User: The target is a bacterial phage tail assembly protein.

Target sequence: MAVKEFNCNKLKRTFWPFTLKDKVDGDGNVVEKGRKIIVRMPQKQVFEAIKEIQGMEEENATVEDTEAIYRLLAAVLNNNMARVRVTEKDLEDYDIEECTAILEAYMAFVDELKTNPN

Starting minibinder sequence: MMSYEEMIRKFKRILESPEYLSEFSQRMIHFLIRMLESGVEFSEDEQEILVMAIEFYKLIVRLRAAQ

Co-folded model of the target and the binder:
Amino acid sequence: MAVKEFNCNKLKRTFWPFTLKDKVDGDGNVVEKGRKIIVRMPQKQVFEAIKEIQGMEEENATVEDTEAIYRLLAAVLNNNMARVRVTEKDLEDYDIEECTAILEAYMAFVDELKTNPN
Amino acid sequence: MMSYEEMIRKFKRILESPEYLSEFSQRMIHFLIRMLESGVEFSEDEQEILVMAIEFYKLIVRLRAAQ
């Protein structure tokens, strides 16, 4: 109902706030607070990562898909406004369910902006 | 660059396994298919985003189905 209303306070957002997981030691103590980053709409490094995945053989999908999602998510998160470096090693504490959930949320952000360009 | 017909086909293939997608993702993919079928002219940058969406959704579905 109200979703069709034009509201200046809801003008287009071109960035996505994201907080990395805290890093903990073997005793469970936080040794590094998860960094807060502002992820941008996809740009060159994300599209380059996509091109690498498009070349993968479908018959070997399970292992390559696992490796691909970490590579893609790192590229997505590395594409941030403060140029905080995010690598696949920074994501090694994330499981597959977390990676797919984060990527789907990013797609919702990207798709929502394209379908509602105001 | 992937043709509109190929993009539509790949999005429809993703929807063959809708149980691995959120309702929002399913609605978005249906919307994108309708836009492509209507012949809306997407810019080169927008077409890159469509290809990205295809690959992201394909990967999400395959990984969730493997769980």
């Amino acid at each position: 109902m109200a979703v069709k209303e034009f509201n200046c306070n809801k003008l287009k957002r071109t960035f996505w706030p994201f907080t990395l997981k805290d890093k903990v030691d073997g005793d469970g103590n936080v040794v590094e607070k998860g960094r807060k980053i502002i992820v941008r709409m996809p740009q060159k490094q994300v599209f380059e990562a996509i091109k690498e995945i498009q070349g993968m053989e479908e018959e070997n999908a399970t292992v390559e898909d696992t490796e691909a999602i970490y590579r893609l998510l790192a590229a997505v998160l590395n594409n941030n406004m403060a140029r905080v470096r995010v690598t696949e090693k920074d994501l090694e504490d994330y499981d597959i369910e977390e990676c797919t959930a984060i990527l789907e949320a990013y797609m919702a952000f990207v798709d929502e902006l394209k379908t509602n360009p105001n | 660059m992937m043709s509109y017909e190929e993009m539509i086909r790949k999005f429809k293939r993703i929807l063959e396994s809708p149980e691995y997608l959120s309702e929002f993702s399913q609605r978005m993919i249906h919307f994108l298919i309708r836009m492509l079928e209507s012949g809306v002219e997407f810019s080169e940058d927008e077409q890159e985003i469509l290809v990205m969406a295809i690959e992201f959704y394909k990967l999400i579905v395959r990984l969730r189905a493997a769980q």

Reply: Every structure and binding outcome discussed here is predicted by computation, not measured.

User: How does the first trial, p.Glu55Gln in the binder, compare with the start?

Reply: It ranks far lower, so the start remains the reference. Binder Glu55, in helix 3, rests against target Ile50 and Gln54. Glutamine keeps the shape and removes the charge, yet the variant has no reliable predicted placement. The contacts do not explain so large a drop.

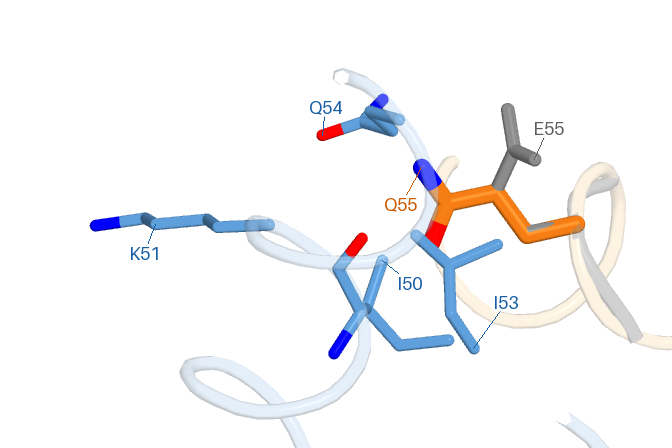
The p.Glu55Gln variant is overlaid on the reference pose near target Ile50, Lys51, Ile53 and Gln54, with the old side chain gray, the new one orange and target residues blue. Only one of the repeated predictions is pictured each time, with dashes for its possible hydrogen bonds; a bond that most other predictions lack is treated as absent in the text.

User: What about p.Glu55Leu?

Reply: This also ranks far lower. Leucine might seem a good partner for the nonpolar target Ile50, but the complex is too uncertain to show any such contact. Glu55 stays in the reference.

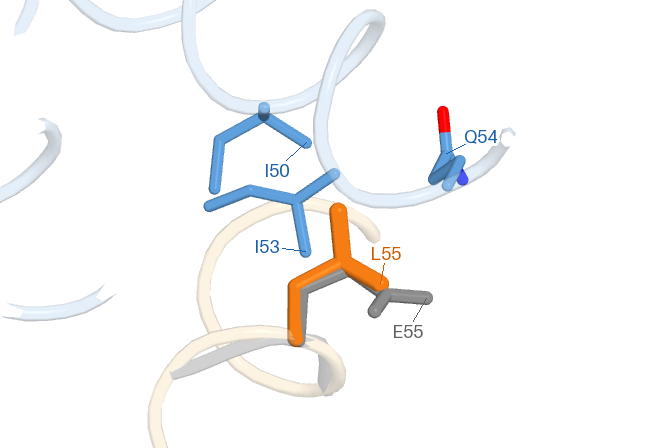
Here p.Glu55Leu is laid onto the reference pose beside target Ile50, Ile53 and Gln54.

User: And p.Val51Phe + p.Leu59Gln?

Reply: The pair ranks far lower. In binder helix 3, Val51 only grazes target Gln54, while Leu59 lies against target Asp65, Ala68 and Ile69. The variant cannot be placed with confidence. A polar amide may suit that partly nonpolar patch poorly, but the added ring could also be responsible.

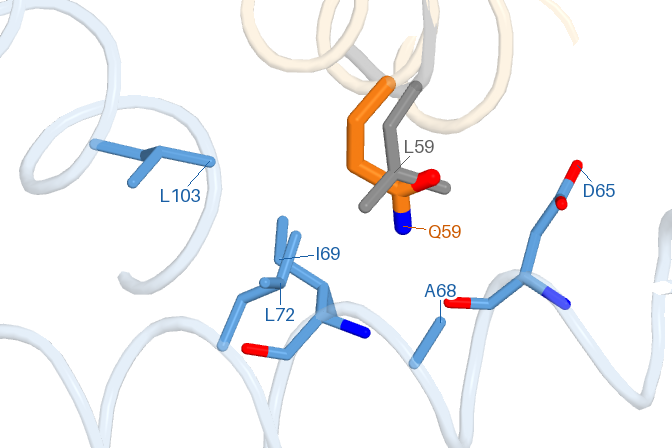
The p.Leu59Gln swap is superimposed on the reference pose among target Asp65, Ala68, Ile69 and Leu72.

User: How does p.Phe24Trp fare?

Reply: It ranks lower than the reference. Phe24, in binder helix 2, sits on target Ala108. The larger tryptophan ring may fit less well against the target helix, although there is no dependable pose to confirm that.

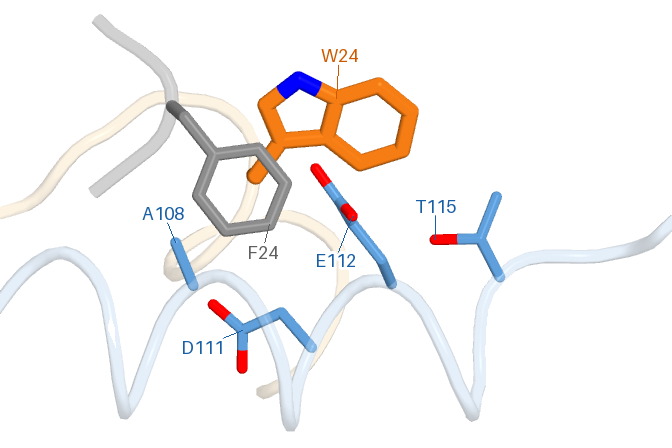
The p.Phe24Trp swap appears with target Ala108, Asp111, Glu112 and Thr115.

User: What happens with p.Phe31Arg + p.Leu63Val?

Reply: This variant ranks far higher and becomes the reference. In binder helix 2, Phe31 leans on target Thr115, whereas Arg31 hydrogen-bonds to that residue's backbone and touches target Asn116. In helix 3, Val63 keeps leucine's partners, target Asp65, Ile69, Ile96 and Thr100. Elsewhere, binder Leu32 and Leu59 gain target Thr115 and Ile53 respectively, while binder Tyr57 loses target Met107.

Arginine plausibly suits the end of a target helix, where backbone carbonyls are free to accept hydrogen bonds. The swaps arrive together, however, so neither can take the credit alone.

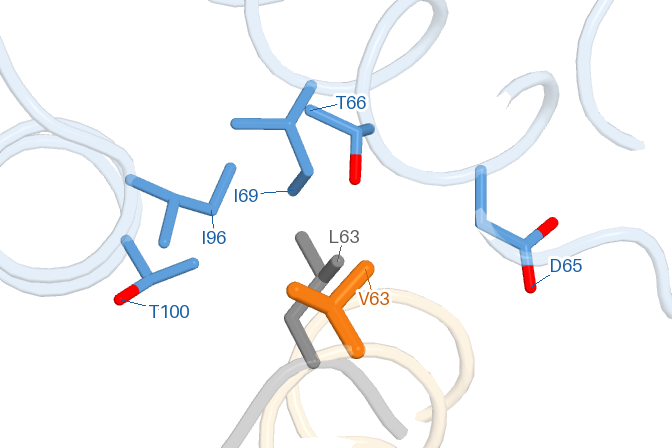
The p.Leu63Val swap is shown among target Asp65, Ile69, Ile96 and Thr100.

User: Where does p.Arg31Lys + p.Lys58Glu land?

Reply: It ranks far lower than the new reference. Binder Lys31 merely brushes target Thr115, without arginine's backbone hydrogen bond. In helix 3, Lys58 forms a salt bridge with target Glu57, but Glu58 finds no lasting partner. Binder Leu59 also loses target Ile53. Either the shorter reach at 31 or the reversed charge beside an acidic stretch could account for the fall.

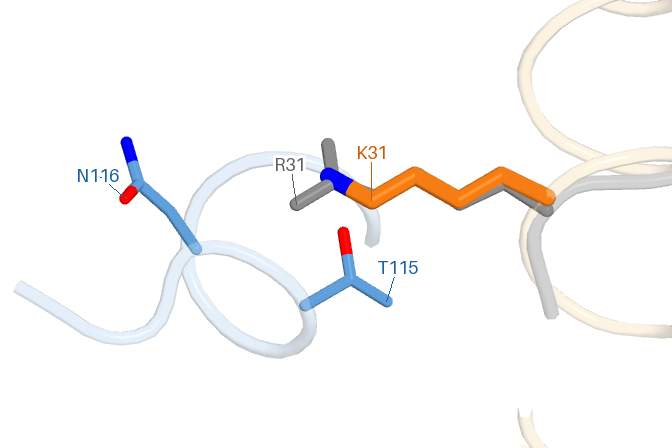
The p.Arg31Lys swap is drawn beside target Thr115 and Asn116.

User: What does p.Ile49Leu do?

Reply: The design ranks lower. Ile49, in binder helix 3, touches target Val110 and Lys114; leucine keeps Lys114 but trades Val110 for target Pro42 and Phe47. Binder Met28, Glu46 and Tyr57 pick up contacts, to no net benefit. Isoleucine's branching may simply fit this spot better.

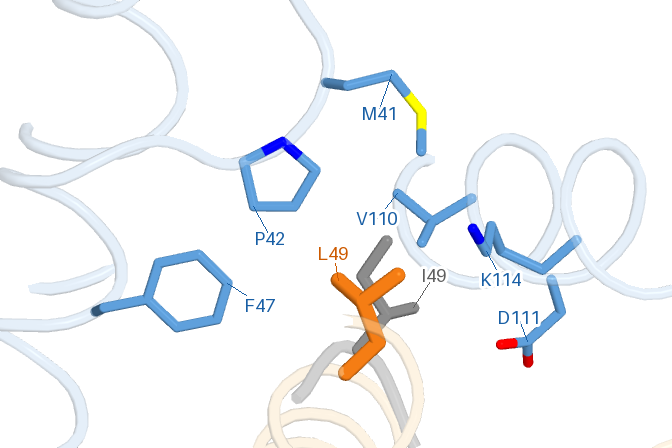
This view shows p.Ile49Leu with target Pro42, Phe47, Val110 and Lys114.

User: And p.Ser22Tyr?

Reply: That ranks far lower. Ser22, in a binder loop, hydrogen-bonds to target Glu104 through both its backbone and its side chain. Tyrosine carries its hydroxyl much farther out and probably cannot reproduce that compact arrangement, though the variant's position is uncertain.

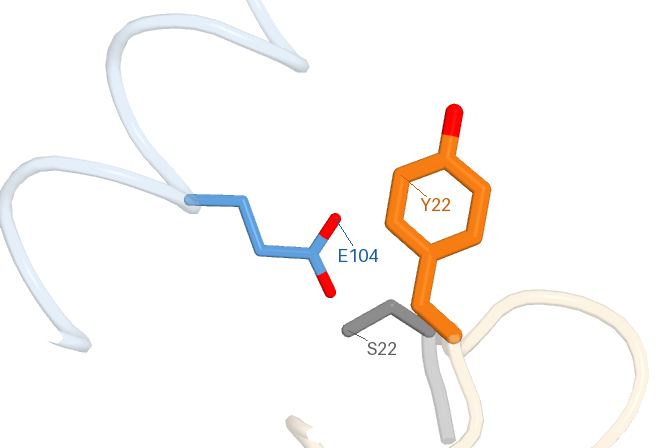
The p.Ser22Tyr variant is overlaid on the reference pose next to target Glu104.

User: How about p.Met35Thr?

Reply: The ranking is about level, and the reference keeps Met35. This binder helix 2 residue only skims target Thr115, and threonine makes no consistent contact, so there is probably little to lose. Binder Tyr57 regains target Met107 without an evident benefit.

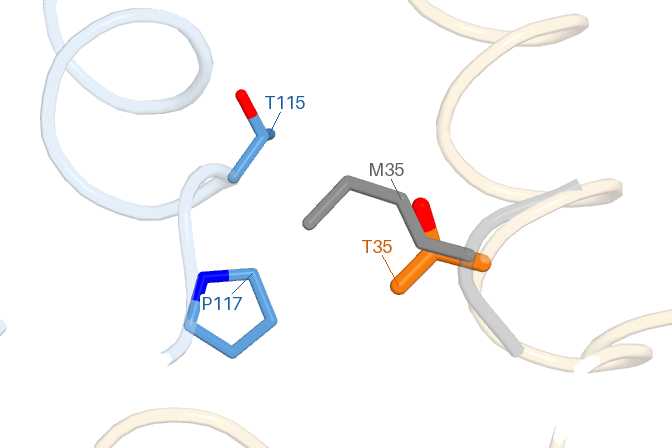
The p.Met35Thr swap is seen near target Thr115 and Pro117.

User: What comes of p.Phe56Arg?

Reply: It ranks far lower. From binder helix 3, Phe56 reaches into a hydrophobic pocket formed by target Val46, Ile50, Leu72, Val76, Leu103 and Met107. Arginine yields no trustworthy pose, probably because burying a charge among those side chains is costly.

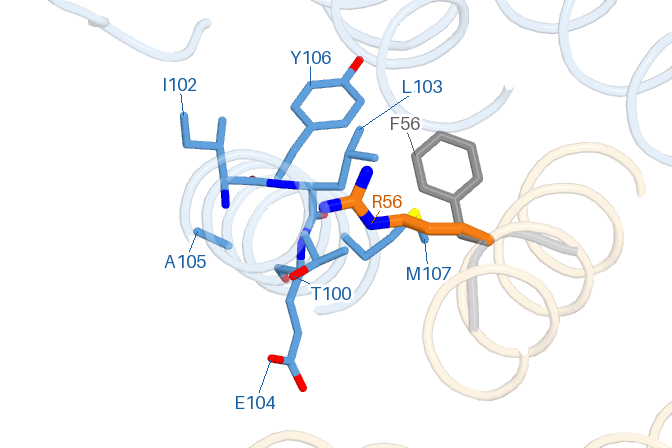
Here p.Phe56Arg is laid onto the reference pose by target Leu103, Glu104, Tyr106 and Met107.

User: How does p.Ser22Thr + p.Glu55Asp compare?

Reply: Together they rank lower. Binder Thr22 preserves serine's hydrogen bonds to target Glu104 and adds packing there. Binder Asp55 still touches target Ile50 and Gln54, gains a hydrogen bond to Gln54, and avoids glutamate's closeness to the like-charged target Glu57. Binder Arg64 exchanges its hydrogen bond to target Thr100 for packing and gains a salt bridge with target Glu97. These mostly reasonable contacts leave the decline unexplained.

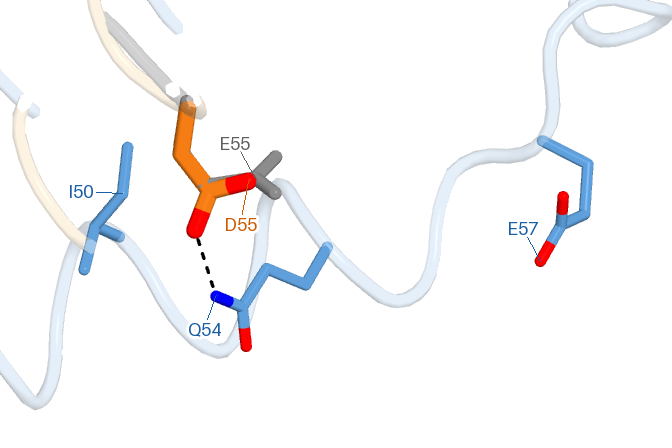
The p.Glu55Asp swap appears beside target Ile50, Gln54 and Glu57.

User: What about p.Phe56Tyr?

Reply: Tyrosine ranks far lower, and the binder has no clear placement. The only addition is a hydroxyl, but the pocket around target Leu72 and Val76 presumably offers it neither room nor a hydrogen-bond partner.

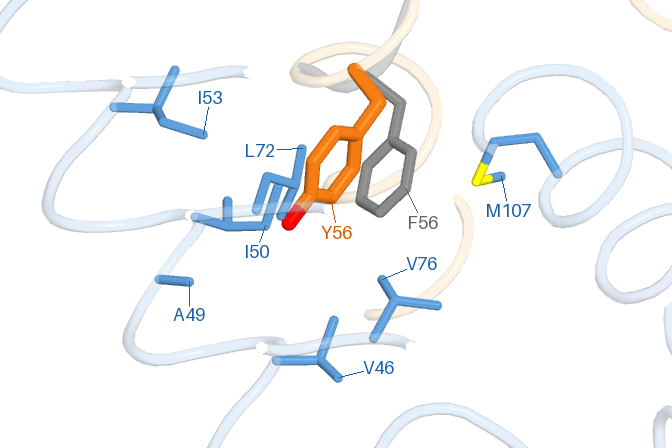
The p.Phe56Tyr variant is superimposed on the reference pose among target Val46, Ile50, Leu72, Val76 and Met107.

User: And p.Glu48Trp + p.Leu59Trp?

Reply: This pair ranks far lower. In binder helix 3, Glu48 lies against target Phe47, and Leu59 against target Ile53, Asp65, Ala68 and Ile69. The variant's pose is too doubtful to interpret. Crowding by a large ring is plausible at either site.

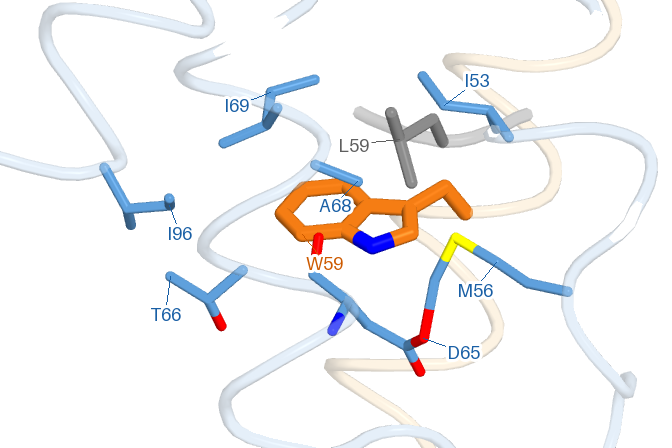
The p.Leu59Trp swap is overlaid on the reference pose near target Ile53, Asp65, Ala68 and Ile69.

User: What does p.Glu55Leu do on the current reference?

Reply: Here it ranks higher and is carried forward. Binder Glu55 touches target Ile50 and Gln54 and sits near the negative target Glu57, whereas Leu55 nestles against target Ile50, Ile53 and Leu72. Binder Arg31 gains a salt bridge with target Asp111, and binder Met35 and Tyr57 reach target Pro117 and Met107. Binder Met52, Leu59 and Val63 lose target Phe47, Ile53 and Ile69 respectively.

Nonpolar packing and relief of repulsion may help, but the same swap ranks far lower on the starting design. Its benefit evidently depends on binder Arg31, Val63 or both, perhaps because they steady a pose that leucine can use.

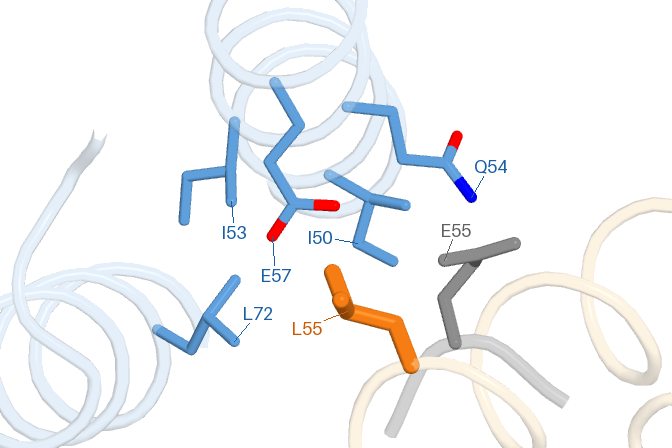
The p.Glu55Leu swap is shown with target Ile50, Ile53, Glu57 and Leu72.

User: How does p.Phe56Met fare?

Reply: Methionine ranks lower. It keeps target Ile50, Leu72, Leu103 and Met107 but misses Val76. Contacts also shift elsewhere: binder Arg31 loses its salt bridge to target Asp111, for example, while binder Tyr57 gains a hydrogen bond there. A flexible chain may fill the pocket less snugly than the ring.

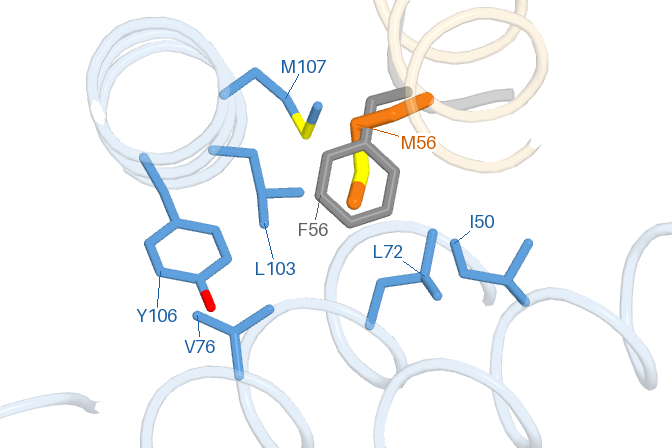
The p.Phe56Met swap is drawn among target Ile50, Leu72, Val76, Leu103 and Met107.

User: What happens with p.Ala53Phe?

Reply: It ranks higher and becomes the reference. Ala53, in binder helix 3, hardly reaches target Met107, while phenylalanine spreads across target Met107, Val110, Asp111 and Thr115. Binder Phe42 gains target Thr115, and binder Met52 moves from target Met107 to Tyr106. The ring probably fills spare space, outweighing the contacts that binder Ile60 and Val63 lose with target Leu103 and Thr100.

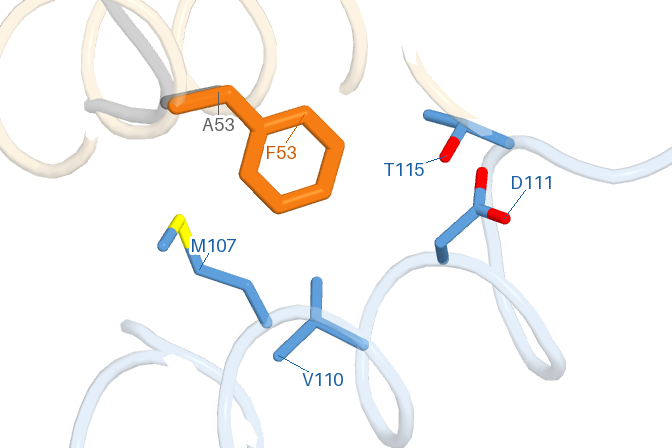
This view shows p.Ala53Phe with target Met107, Val110, Asp111 and Thr115.

User: And p.Phe56Leu?

Reply: The rank is essentially unchanged, so Phe56 stays. Leucine holds on to target Leu72, Leu103 and Met107 but gives up Ile50 and Val76, and binder Met52 loses target Tyr106. An aromatic ring at 56 thus seems dispensable here, and losing target Val76 need not be costly. Leucine has binder Phe53 nearby, which the methionine variant lacks, so the two are not directly comparable.

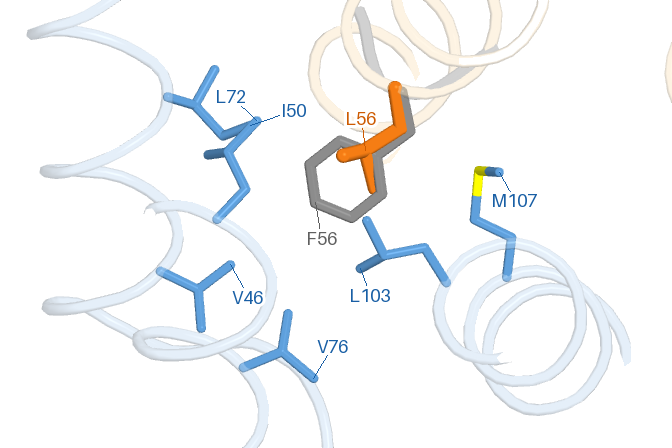
The p.Phe56Leu swap appears among target Ile50, Leu72, Val76, Leu103 and Met107.

User: Which design is best overall?

Reply: The one carrying p.Phe31Arg + p.Ala53Phe + p.Glu55Leu + p.Leu63Val, which ranks far higher than the start and has a confidently predicted interface.

Final sequence: MMSYEEMIRKFKRILESPEYLSEFSQRMIHRLIRMLESGVEFSEDEQEILVMFILFYKLIVRVRAAQ

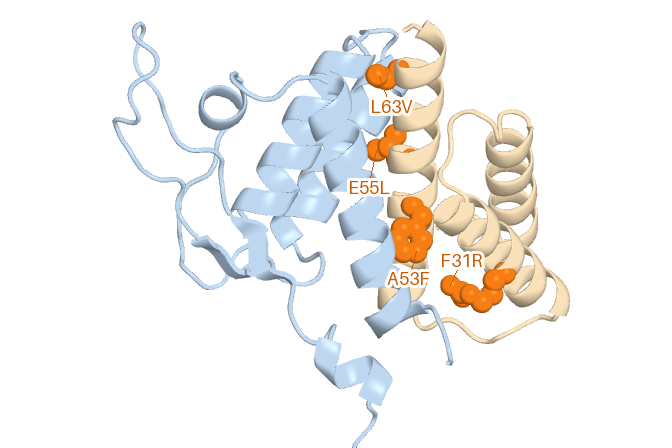
The whole final complex has the target in pale blue and the binder in pale orange, with side chains that differ from the start as orange spheres.

User: What does this target want from a binder?

Reply: The predictions favor a nonpolar face on binder helix 3. Position 56 sits in the pocket around target Leu72, Leu103 and Met107 and takes phenylalanine, or leucine in the final setting. Beside it, binder Phe53 covers target Met107 and Val110, with binder Ile49, Met52 and Leu59 extending the packing. Leucine is favored at 55 once Arg31 and Val63 are present.

Around that core, the favored designs offer polar partners. Binder Ser22, Ser25 and Arg64 engage target Glu104, and binder Lys58 and Arg62 pair with target Glu57 and Asp65. Binder Arg31 meets target Asp111 and the backbone of Thr115, though no trial isolates its contribution.

The predictions disfavor arginine or tyrosine at binder position 56 and, less sharply, methionine. They also weigh against tyrosine at 22, tryptophan at 24, leucine at 49 and, on the starting design, glutamine at 55. Paired swaps give more tentative grounds to avoid a negative charge at 58 and a polar or very bulky side chain at 59.